User: A tryptophan sits on one strand of my target, a phospholipase B-like protein from Strongyloidea, at a site made of both strands and helices. How do substitutions in an 81-residue minibinder fare there?

Target: MLATWLASVLLITGLVSTTSEGKDERYTYSQMCIVERKLTVLHGFDCREQVAVAKWRNSVNASGWTFLEVETQSKYEPELQAYAAGVLSREVLHYHIQNTAEDYCKNFTQYCKRMNEFVGQNQDYIKEKLASTPRDDTYWSAVNRTYHQLTGLIDGYENRSITPGITYEMHPIL

Starting binder: RFLFFDDDDDEPERAFLARFALLFLLLLAFNNNDGGTTRYKIFIKQRFRKNGGKGKPSFVIVAIAYTDDDDPKVFVFKIDS

Here is the predicted structure of the unmutated complex.
């Protein structure tokens, strides 16, 4: 039953993607570019140093679906790719949060407090392990990369300016 | 590695997962690439129901990560009312 549901969702997603040519052209297109060593969002304009490109469309009223596609260029650092994805995905992320998690901590203040404390304890543990583990450890290197990518993604979503070469601190999820 | 705090009340856990589901799927797509040397394509299809005040929202999020070798990886996250 669950496998049948997953297959149905994938088929519908694939069919919708292949049949959208020429009819539902209300896509918003955007790019993140490096222009004179500054990260810049461009709409519908080619750029020489493209970090990422995205298109999205809100069809909630017509079909109940929102469509988002993001492509990032692998030649850039993973943290920068995540930052660009966060910037370009901001509207879709915002609508998702509004539609599904409005008033997230209202009426659940103690739960949110415990969750923030738990996340903080996890981050402290990770910092301790990274400080005491050899740099060539494949597991902890991947953990470090993932948290830097998470930080980049959150900074992009929050539209924070970044400075190339600055080491990100681990970002709390809440 | 992120660990959830287990609680008997499903409402705040469901709200937490709904709030961050898209972010986590994007992160999984990025993290599934060896060393970040290949292009990512993240395709996300969301289905939202109206938020009336009658019930919990339901949605499905499908994320597809592509690598250079045409072996796409599909990530699915679903919450039902």
């Amino acid at each position: 039953m669950l496998a049948t549901w997953l297959a149905s969702v994938l088929l519908i997603t694939g069919l919708v993607s292949t049949t959208s040519e020429g009819k539902d052209e209300r896509y918003t297109y955007s790019q993140m570019c490096i222009v004179e060593r500054k990260l810049t969002v461009l709409h519908g304009f080619d750029c020489r140093e493209q970090v990422a490109v995205a298109k999205w469309r809100n069809s909630v009223n017509a079909s109940g679906w929102t469509f988002l596609e993001v492509e990032t260029q692998s030649k850039y650092e993973p943290e920068l790719q995540a930052y660009a994805a966060g910037v370009l995905s901001r509207e879709v992320l915002h609508y998702h949060i509004q539609n599904t998690a409005e008033d997230y901590c209202k009426n659940f203040t103690q739960y949110c407090k415990r969750m923030n404390e738990f996340v903080g304890q996890n981050q402290d543990y990770i910092k301790e392990k990274l400080a005491s583990t050899p740099r060539d450890d494949t597991y902890w290197s991947a953990v470090n990369r993932t948290y830097h990518q998470l930080t980049g993604l959150i900074d992009g979503y929050e539209n924070r300016s970044i400075t190339p070469g600055i080491t990100y601190e681990m970002h709390p999820i809440l | 590695r992120f660990l959830f705090f287990d609680d008997d009340d499903d409402e705040p856990e469901r709200a937490f997962l709904a709030r961050f589901a898209l972010l986590f799927l994007l992160l999984l797509a990025f993290n599934n690439n060896d060393g970040g040397t290949t292009r990512y394509k993240i395709f996300i299809k969301q289905r939202f129901r109206k938020n009336g005040g009658k019930g919990k929202p339901s949605f499905v999020i499908v994320a597809i990560a592509y690598t250079d070798d045409d072996d796409p990886k599909v990530f699915v996250f679903k919450i039902d009312s």

Expert: Every structure here is predicted, and every verdict on binding is computed from those structures, not measured. The starting binder, which has no reliable placement on the target, is our working design until a mutant outranks it.

User: What about tryptophan in place of both Glu11 and Pro12?

Expert: Computed binding stays about level. Neither version settles into a dependable pose, so there are no contacts to compare, and the working design stands.

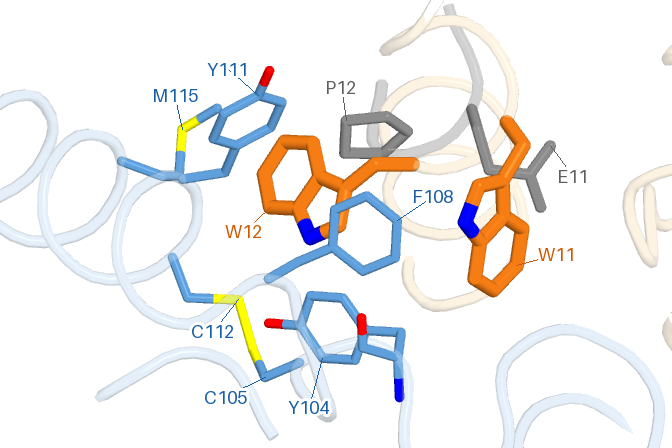
Tryptophan in place of binder Glu11 and Pro12 near target Tyr104, Phe108 and Tyr111, with old side chains gray, new ones orange and target residues blue. Only one of the repeated predictions is pictured each time, with dashes for its possible hydrogen bonds; a bond that most other predictions lack is treated as absent in the text.

User: Serine in place of Leu27, with phenylalanine in place of Lys41?

Expert: This mutant ranks lower and is dropped. Its placement is also uncertain, so contacts cannot say why.

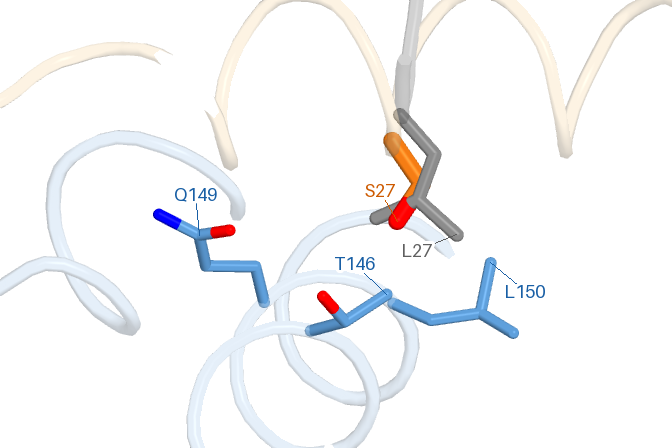
Serine in place of Leu27, with target Thr146, Gln149 and Leu150.

User: Tyrosine in place of Gln46?

Expert: Computed binding goes up sharply, and this becomes the working design. A definite pose appears. Tyr46, on the binder's first strand, lies against the target's Val60 and Asn99, hydrogen-bonds to His96, and pairs its backbone with Gly64. A rigid ring with a polar tip plausibly suits this junction of target strand and helix, filling space while still hydrogen-bonding.

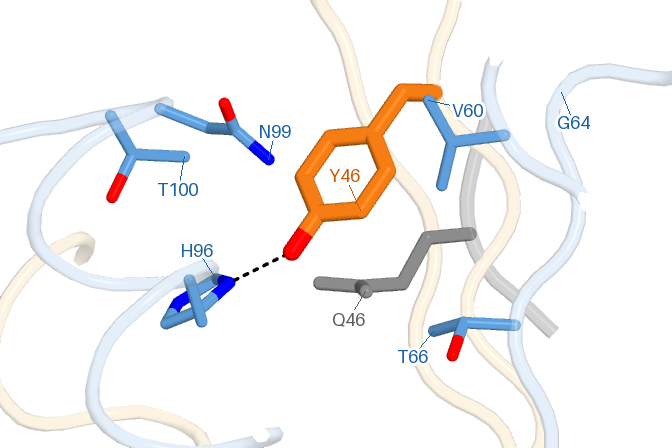
Tyrosine in place of Gln46, with the binders superimposed beside target Val60, Gly64, His96 and Asn99.

User: Tryptophan in place of Phe43, valine in place of Lys45, threonine in place of Tyr46 and asparagine in place of Lys56?

Expert: The mutant ranks far lower and is discarded. With the pose no longer reliable, Phe43's contacts with the target's Trp65 and Phe67 go, as do Lys45's bond to the Ser63 backbone and Lys56's contact with Thr100. Losing the Tyr46 ring is a likely cause, though the four changes cannot be separated.

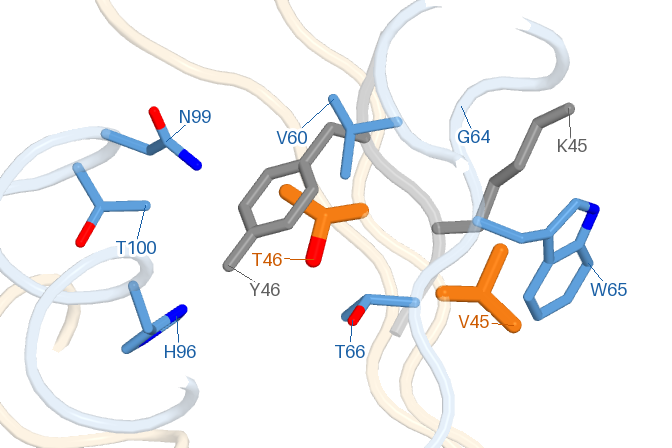
Threonine in place of Tyr46 and valine in place of Lys45, overlaid on the earlier pose near target Gly64, Trp65 and His96.

User: Isoleucine in place of Phe2, and arginine in place of Ala15?

Expert: The ranking hardly moves, so neither is kept. Arg15 on the binder's helix reaches the target's Phe108 as well as Tyr104, which alanine already met. However, position 2 leaves the target's Arg114 and binder Arg19 leaves Ile97, so gains and losses may cancel.

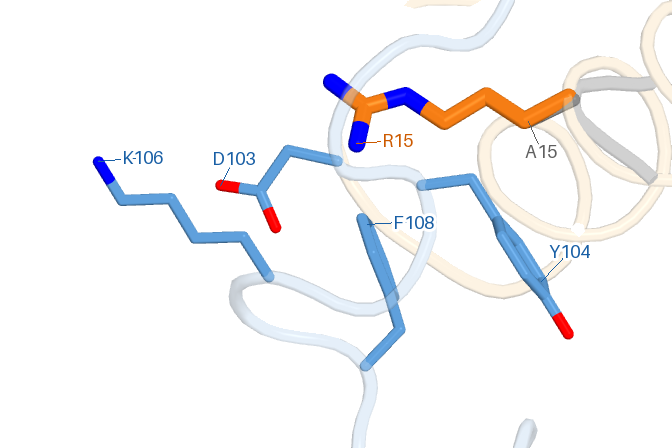
Arginine in place of Ala15, with target Tyr104 and Phe108.

User: Arginine in place of Leu22, plus leucine in place of Phe43?

Expert: Computed binding goes down steeply, and the pair is rejected. No dependable pose remains. Leu22 had nestled against the target's Val92, Leu93 and His96, a largely nonpolar patch where burying a charge would probably be costly. This mutant alone cannot clear the change at 43.

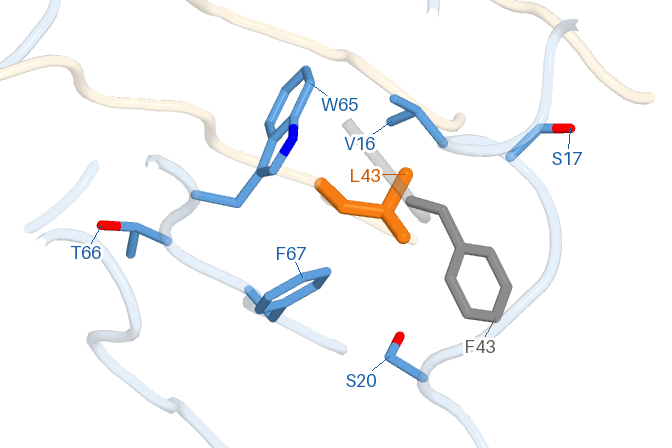
Leucine in place of Phe43, with target Val16, Trp65 and Phe67.

User: Tyrosine in place of Phe30, histidine in place of both Arg39 and Lys41, and glutamine in place of Tyr46?

Expert: It ranks far lower and is set aside. The placement becomes uncertain, taking with it Phe30's contacts around the target's Ala85, Arg39's salt bridge to Glu69 and Lys41's contact with Phe67. Position 46 reverts to the glutamine of the unplaced starting binder, which could be explanation enough.

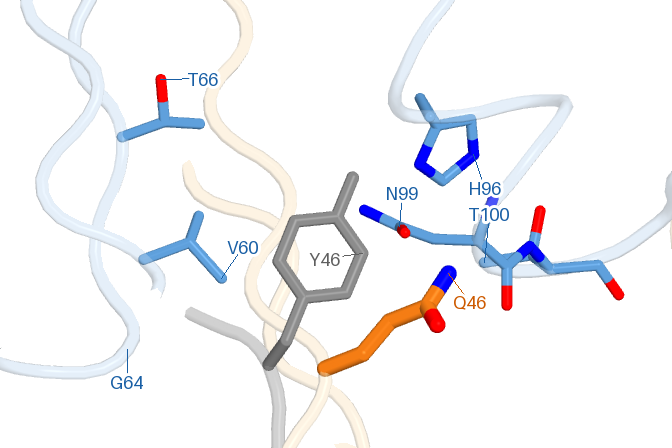
Glutamine in place of Tyr46, overlaid on the earlier pose near target Val60, His96 and Asn99.

User: Glutamine in place of Phe4, and methionine in place of Glu13?

Expert: Computed binding is essentially unchanged, as is the working design. Gln4 only brushes the target's Arg114, Met13 meets Tyr111 more lightly than glutamate did, and binder Phe20 loses Leu174. Both substituted positions seem peripheral.

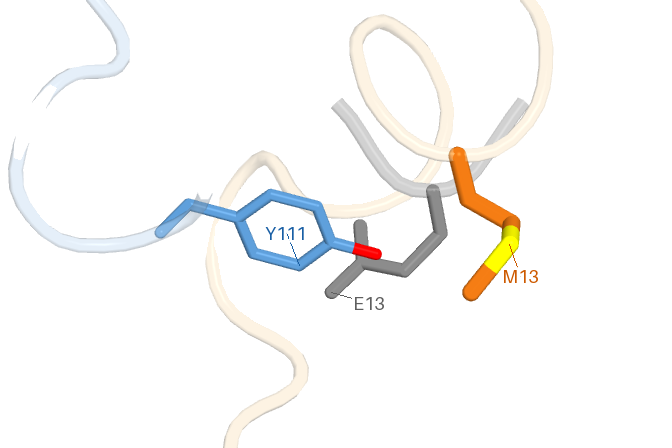
Methionine in place of Glu13, with target Tyr111.

User: Phenylalanine in place of Leu3, glycine in place of Ala15, tyrosine in place of Arg39 and leucine in place of Phe43?

Expert: This mutant ranks higher, and all four substitutions enter the working design. Tyr39 trades the salt bridge with the target's Glu69 for a hydrogen bond and still rests on Glu71. Leu43 keeps the contacts with Trp65 and Phe67. Gly15 only grazes the target, and Phe3 makes no lasting contact. Elsewhere, binder Glu13 gains a hydrogen bond to Tyr111 while Lys41 leaves Phe67.

No single substitution can take the credit. Since Leu43 is tolerated here, Arg22 becomes the likelier cause of the earlier collapse.

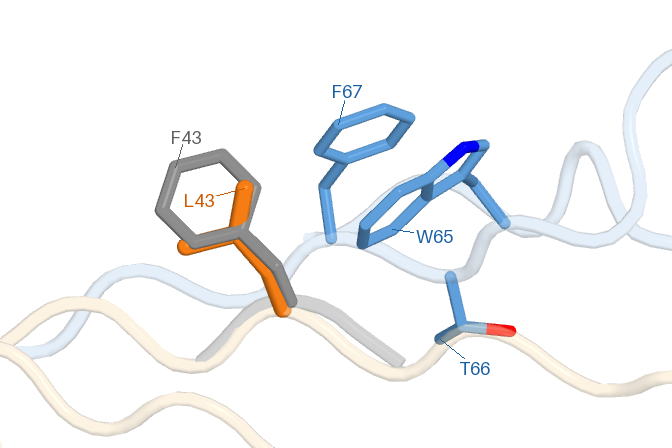
Leucine in place of Phe43, with target Trp65, Thr66 and Phe67.

User: Leucine in place of Thr38, with tyrosine in place of Lys56?

Expert: Computed binding goes down, so both are left behind. Position 38 keeps its backbone pairing with the target's Thr72, and Tyr56 adds Tyr104 to the existing Thr100 contact. Binder Phe30 loses Thr72, but other contacts appear, leaving the decline without a clear explanation.

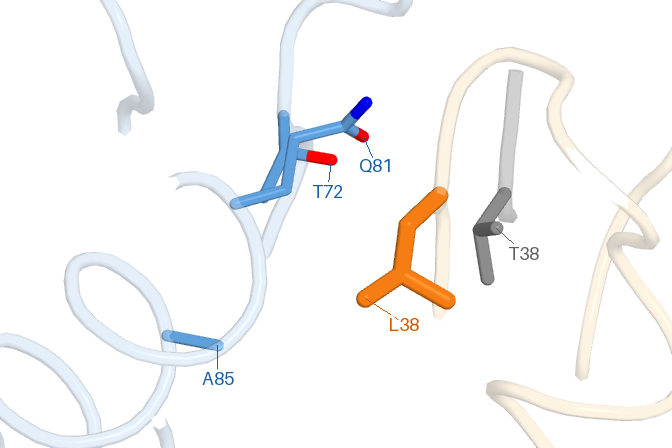
Leucine in place of Thr38, with target Thr72, Gln81 and Ala85.

User: Glutamate in place of Val74?

Expert: The mutant ranks lower and is not adopted. Neither residue steadily touches the target, so contacts do not explain it. Valine suits strands better than glutamate does, and the binder's own third strand may suffer.

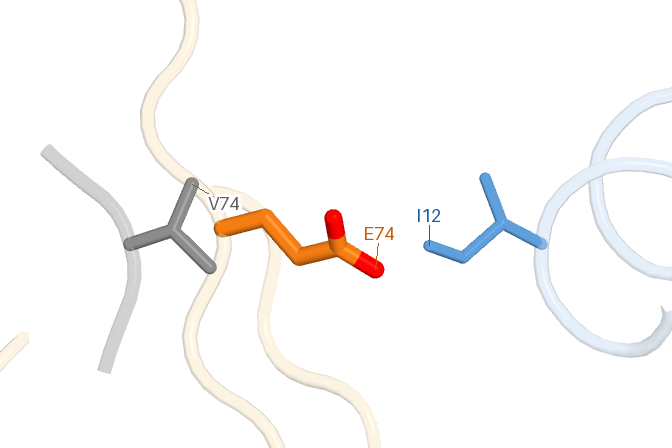
Glutamate in place of Val74, with target Ile12.

User: Leucine in place of Gly15, serine in place of Thr37, arginine in place of Tyr39 and valine in place of Phe59?

Expert: Down goes computed binding, and the working design stays. Arg39 restores the salt bridge to the target's Glu69, Leu15 meets Tyr104, and position 37 shifts from Glu71 to Ser74. But Val59 scarcely reaches His96 and Thr100, which phenylalanine covered, and binder Tyr46 loses Thr100 too. Thinner packing on that helix may outweigh the gains.

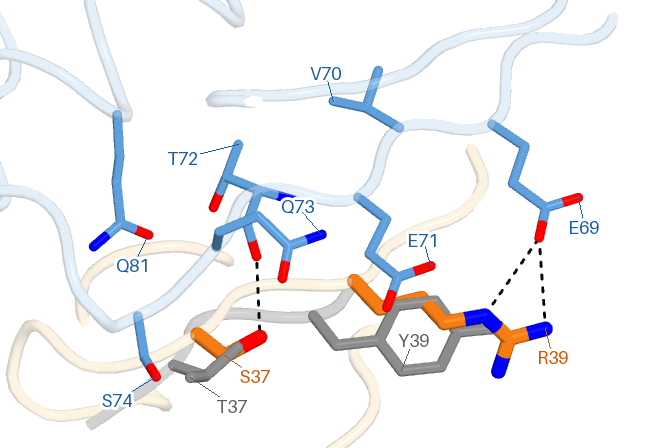
Serine in place of Thr37 and arginine in place of Tyr39, with target Glu69, Glu71 and Ser74.

User: Methionine in place of Arg19, and tyrosine in place of Leu26?

Expert: It ranks lower, and neither carries forward. Met19 keeps the target's Tyr104 but loses Ala101. Tyr26 retains Leu93 and Leu153 and adds a hydrogen bond to Ser89, while binder Phe30 loses Thr72. The bigger ring may crowd the helix interface, though either substitution could be responsible.

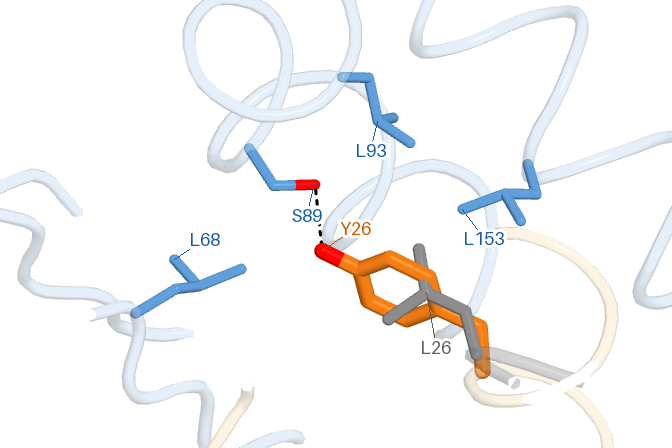
Tyrosine in place of Leu26, with target Ser89, Leu93 and Leu153.

User: Isoleucine in place of Leu23, alanine in place of Thr38, phenylalanine in place of Leu43 and arginine in place of Lys45?

Expert: Computed binding holds roughly steady, and nothing is adopted. Ile23 exchanges the target's Leu150, Leu153 and Ile154 for Leu93. Phe43 adds Val16, while Arg45 keeps Trp65 but loses Ser63 and Gly64. Ala38 still pairs with Thr72, as a backbone interaction can without a particular side chain.

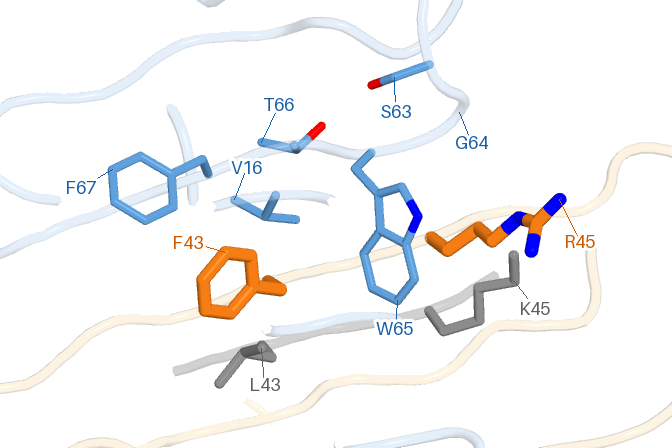
Phenylalanine in place of Leu43 and arginine in place of Lys45, with target Val16, Ser63, Trp65 and Phe67.

User: Tyrosine in place of Pro12, and glutamate in place of Asn33?

Expert: The mutant ranks about even, leaving the working design as it is. Tyr12 extends proline's contacts with the target's Phe108 and Tyr111 to Tyr104 and Cys112, but binder Glu13 loses Tyr111. Glu33, like asparagine, only skims Arg145, forming no salt bridge.

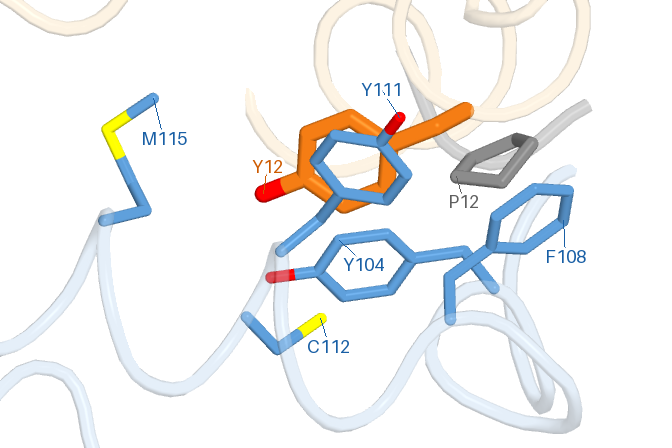
Tyrosine in place of Pro12, with target Tyr104, Phe108, Tyr111 and Cys112.

User: Histidine in place of Phe30, with alanine in place of Leu43?

Expert: Computed binding goes up, and both are kept. His30 gives up the target's Thr72, Gln81 and Ala82, stays on Ala85, and gains a hydrogen bond involving backbone with Gln149. Ala43 still touches Trp65 and Phe67. Binder Leu27, Lys41 and Pro57 gain contacts with Thr146, Val16 and Thr100, respectively, although Glu13 loses its bond to Tyr111. Smaller side chains may let the surfaces settle together, but the two effects are not isolated.

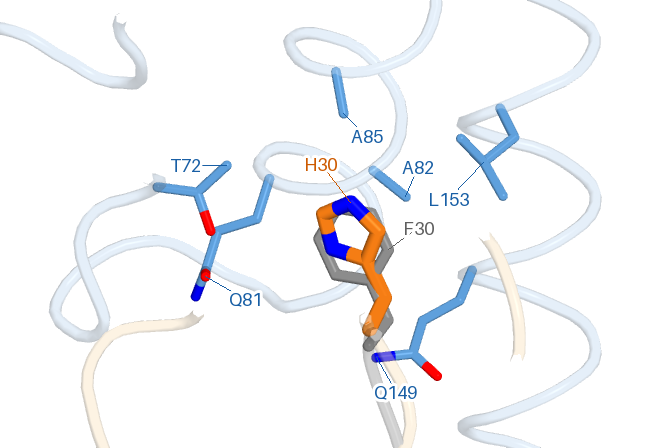
Histidine in place of Phe30, with target Ala85, Gln149 and Leu153.

User: Which design comes out best, and what does this target want?

Expert: That last mutant is best, ranking far above the start with a confidently predicted interface. It carries Phe3, Gly15, His30, Tyr39, Ala43 and Tyr46.

Final binder: RFFFFDDDDDEPERGFLARFALLFLLLLAHNNNDGGTTYYKIAIKYRFRKNGGKGKPSFVIVAIAYTDDDDPKVFVFKIDS

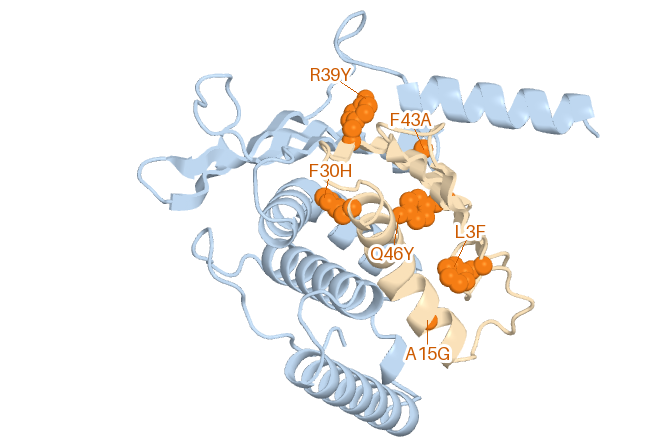
The final complex, with the target pale blue, the binder pale orange and side chains that differ from the start as orange spheres.

The predictions favor a binder that offers both a strand and a helix. The strand pairs its backbone with the target's Gly64, Thr66, Leu68, Val70 and Thr72. Tyrosine at binder position 46, beside the target's Val60, His96 and Asn99, is the only improvement traced to a single substitution, and Phe59 helps cover the same helix. Tyr39 suits the target's Glu69 without needing a salt bridge, and alanine is enough at 43, against Trp65 and Phe67.

On the binder's helix, the predictions favor leucines at 22, 23, 26 and 27, facing the nonpolar surface around the target's Leu93, Leu150 and Leu153, with histidine at 30 on its polar edge.

They argue against glutamine at 46 and glutamate at 74 and, less certainly because other changes came along, against threonine at 46, arginine at 22, tyrosine at 26 and valine at 59. Larger side chains at 12 or 15 add contacts around the target's Tyr104 and Phe108 without any predicted gain in binding.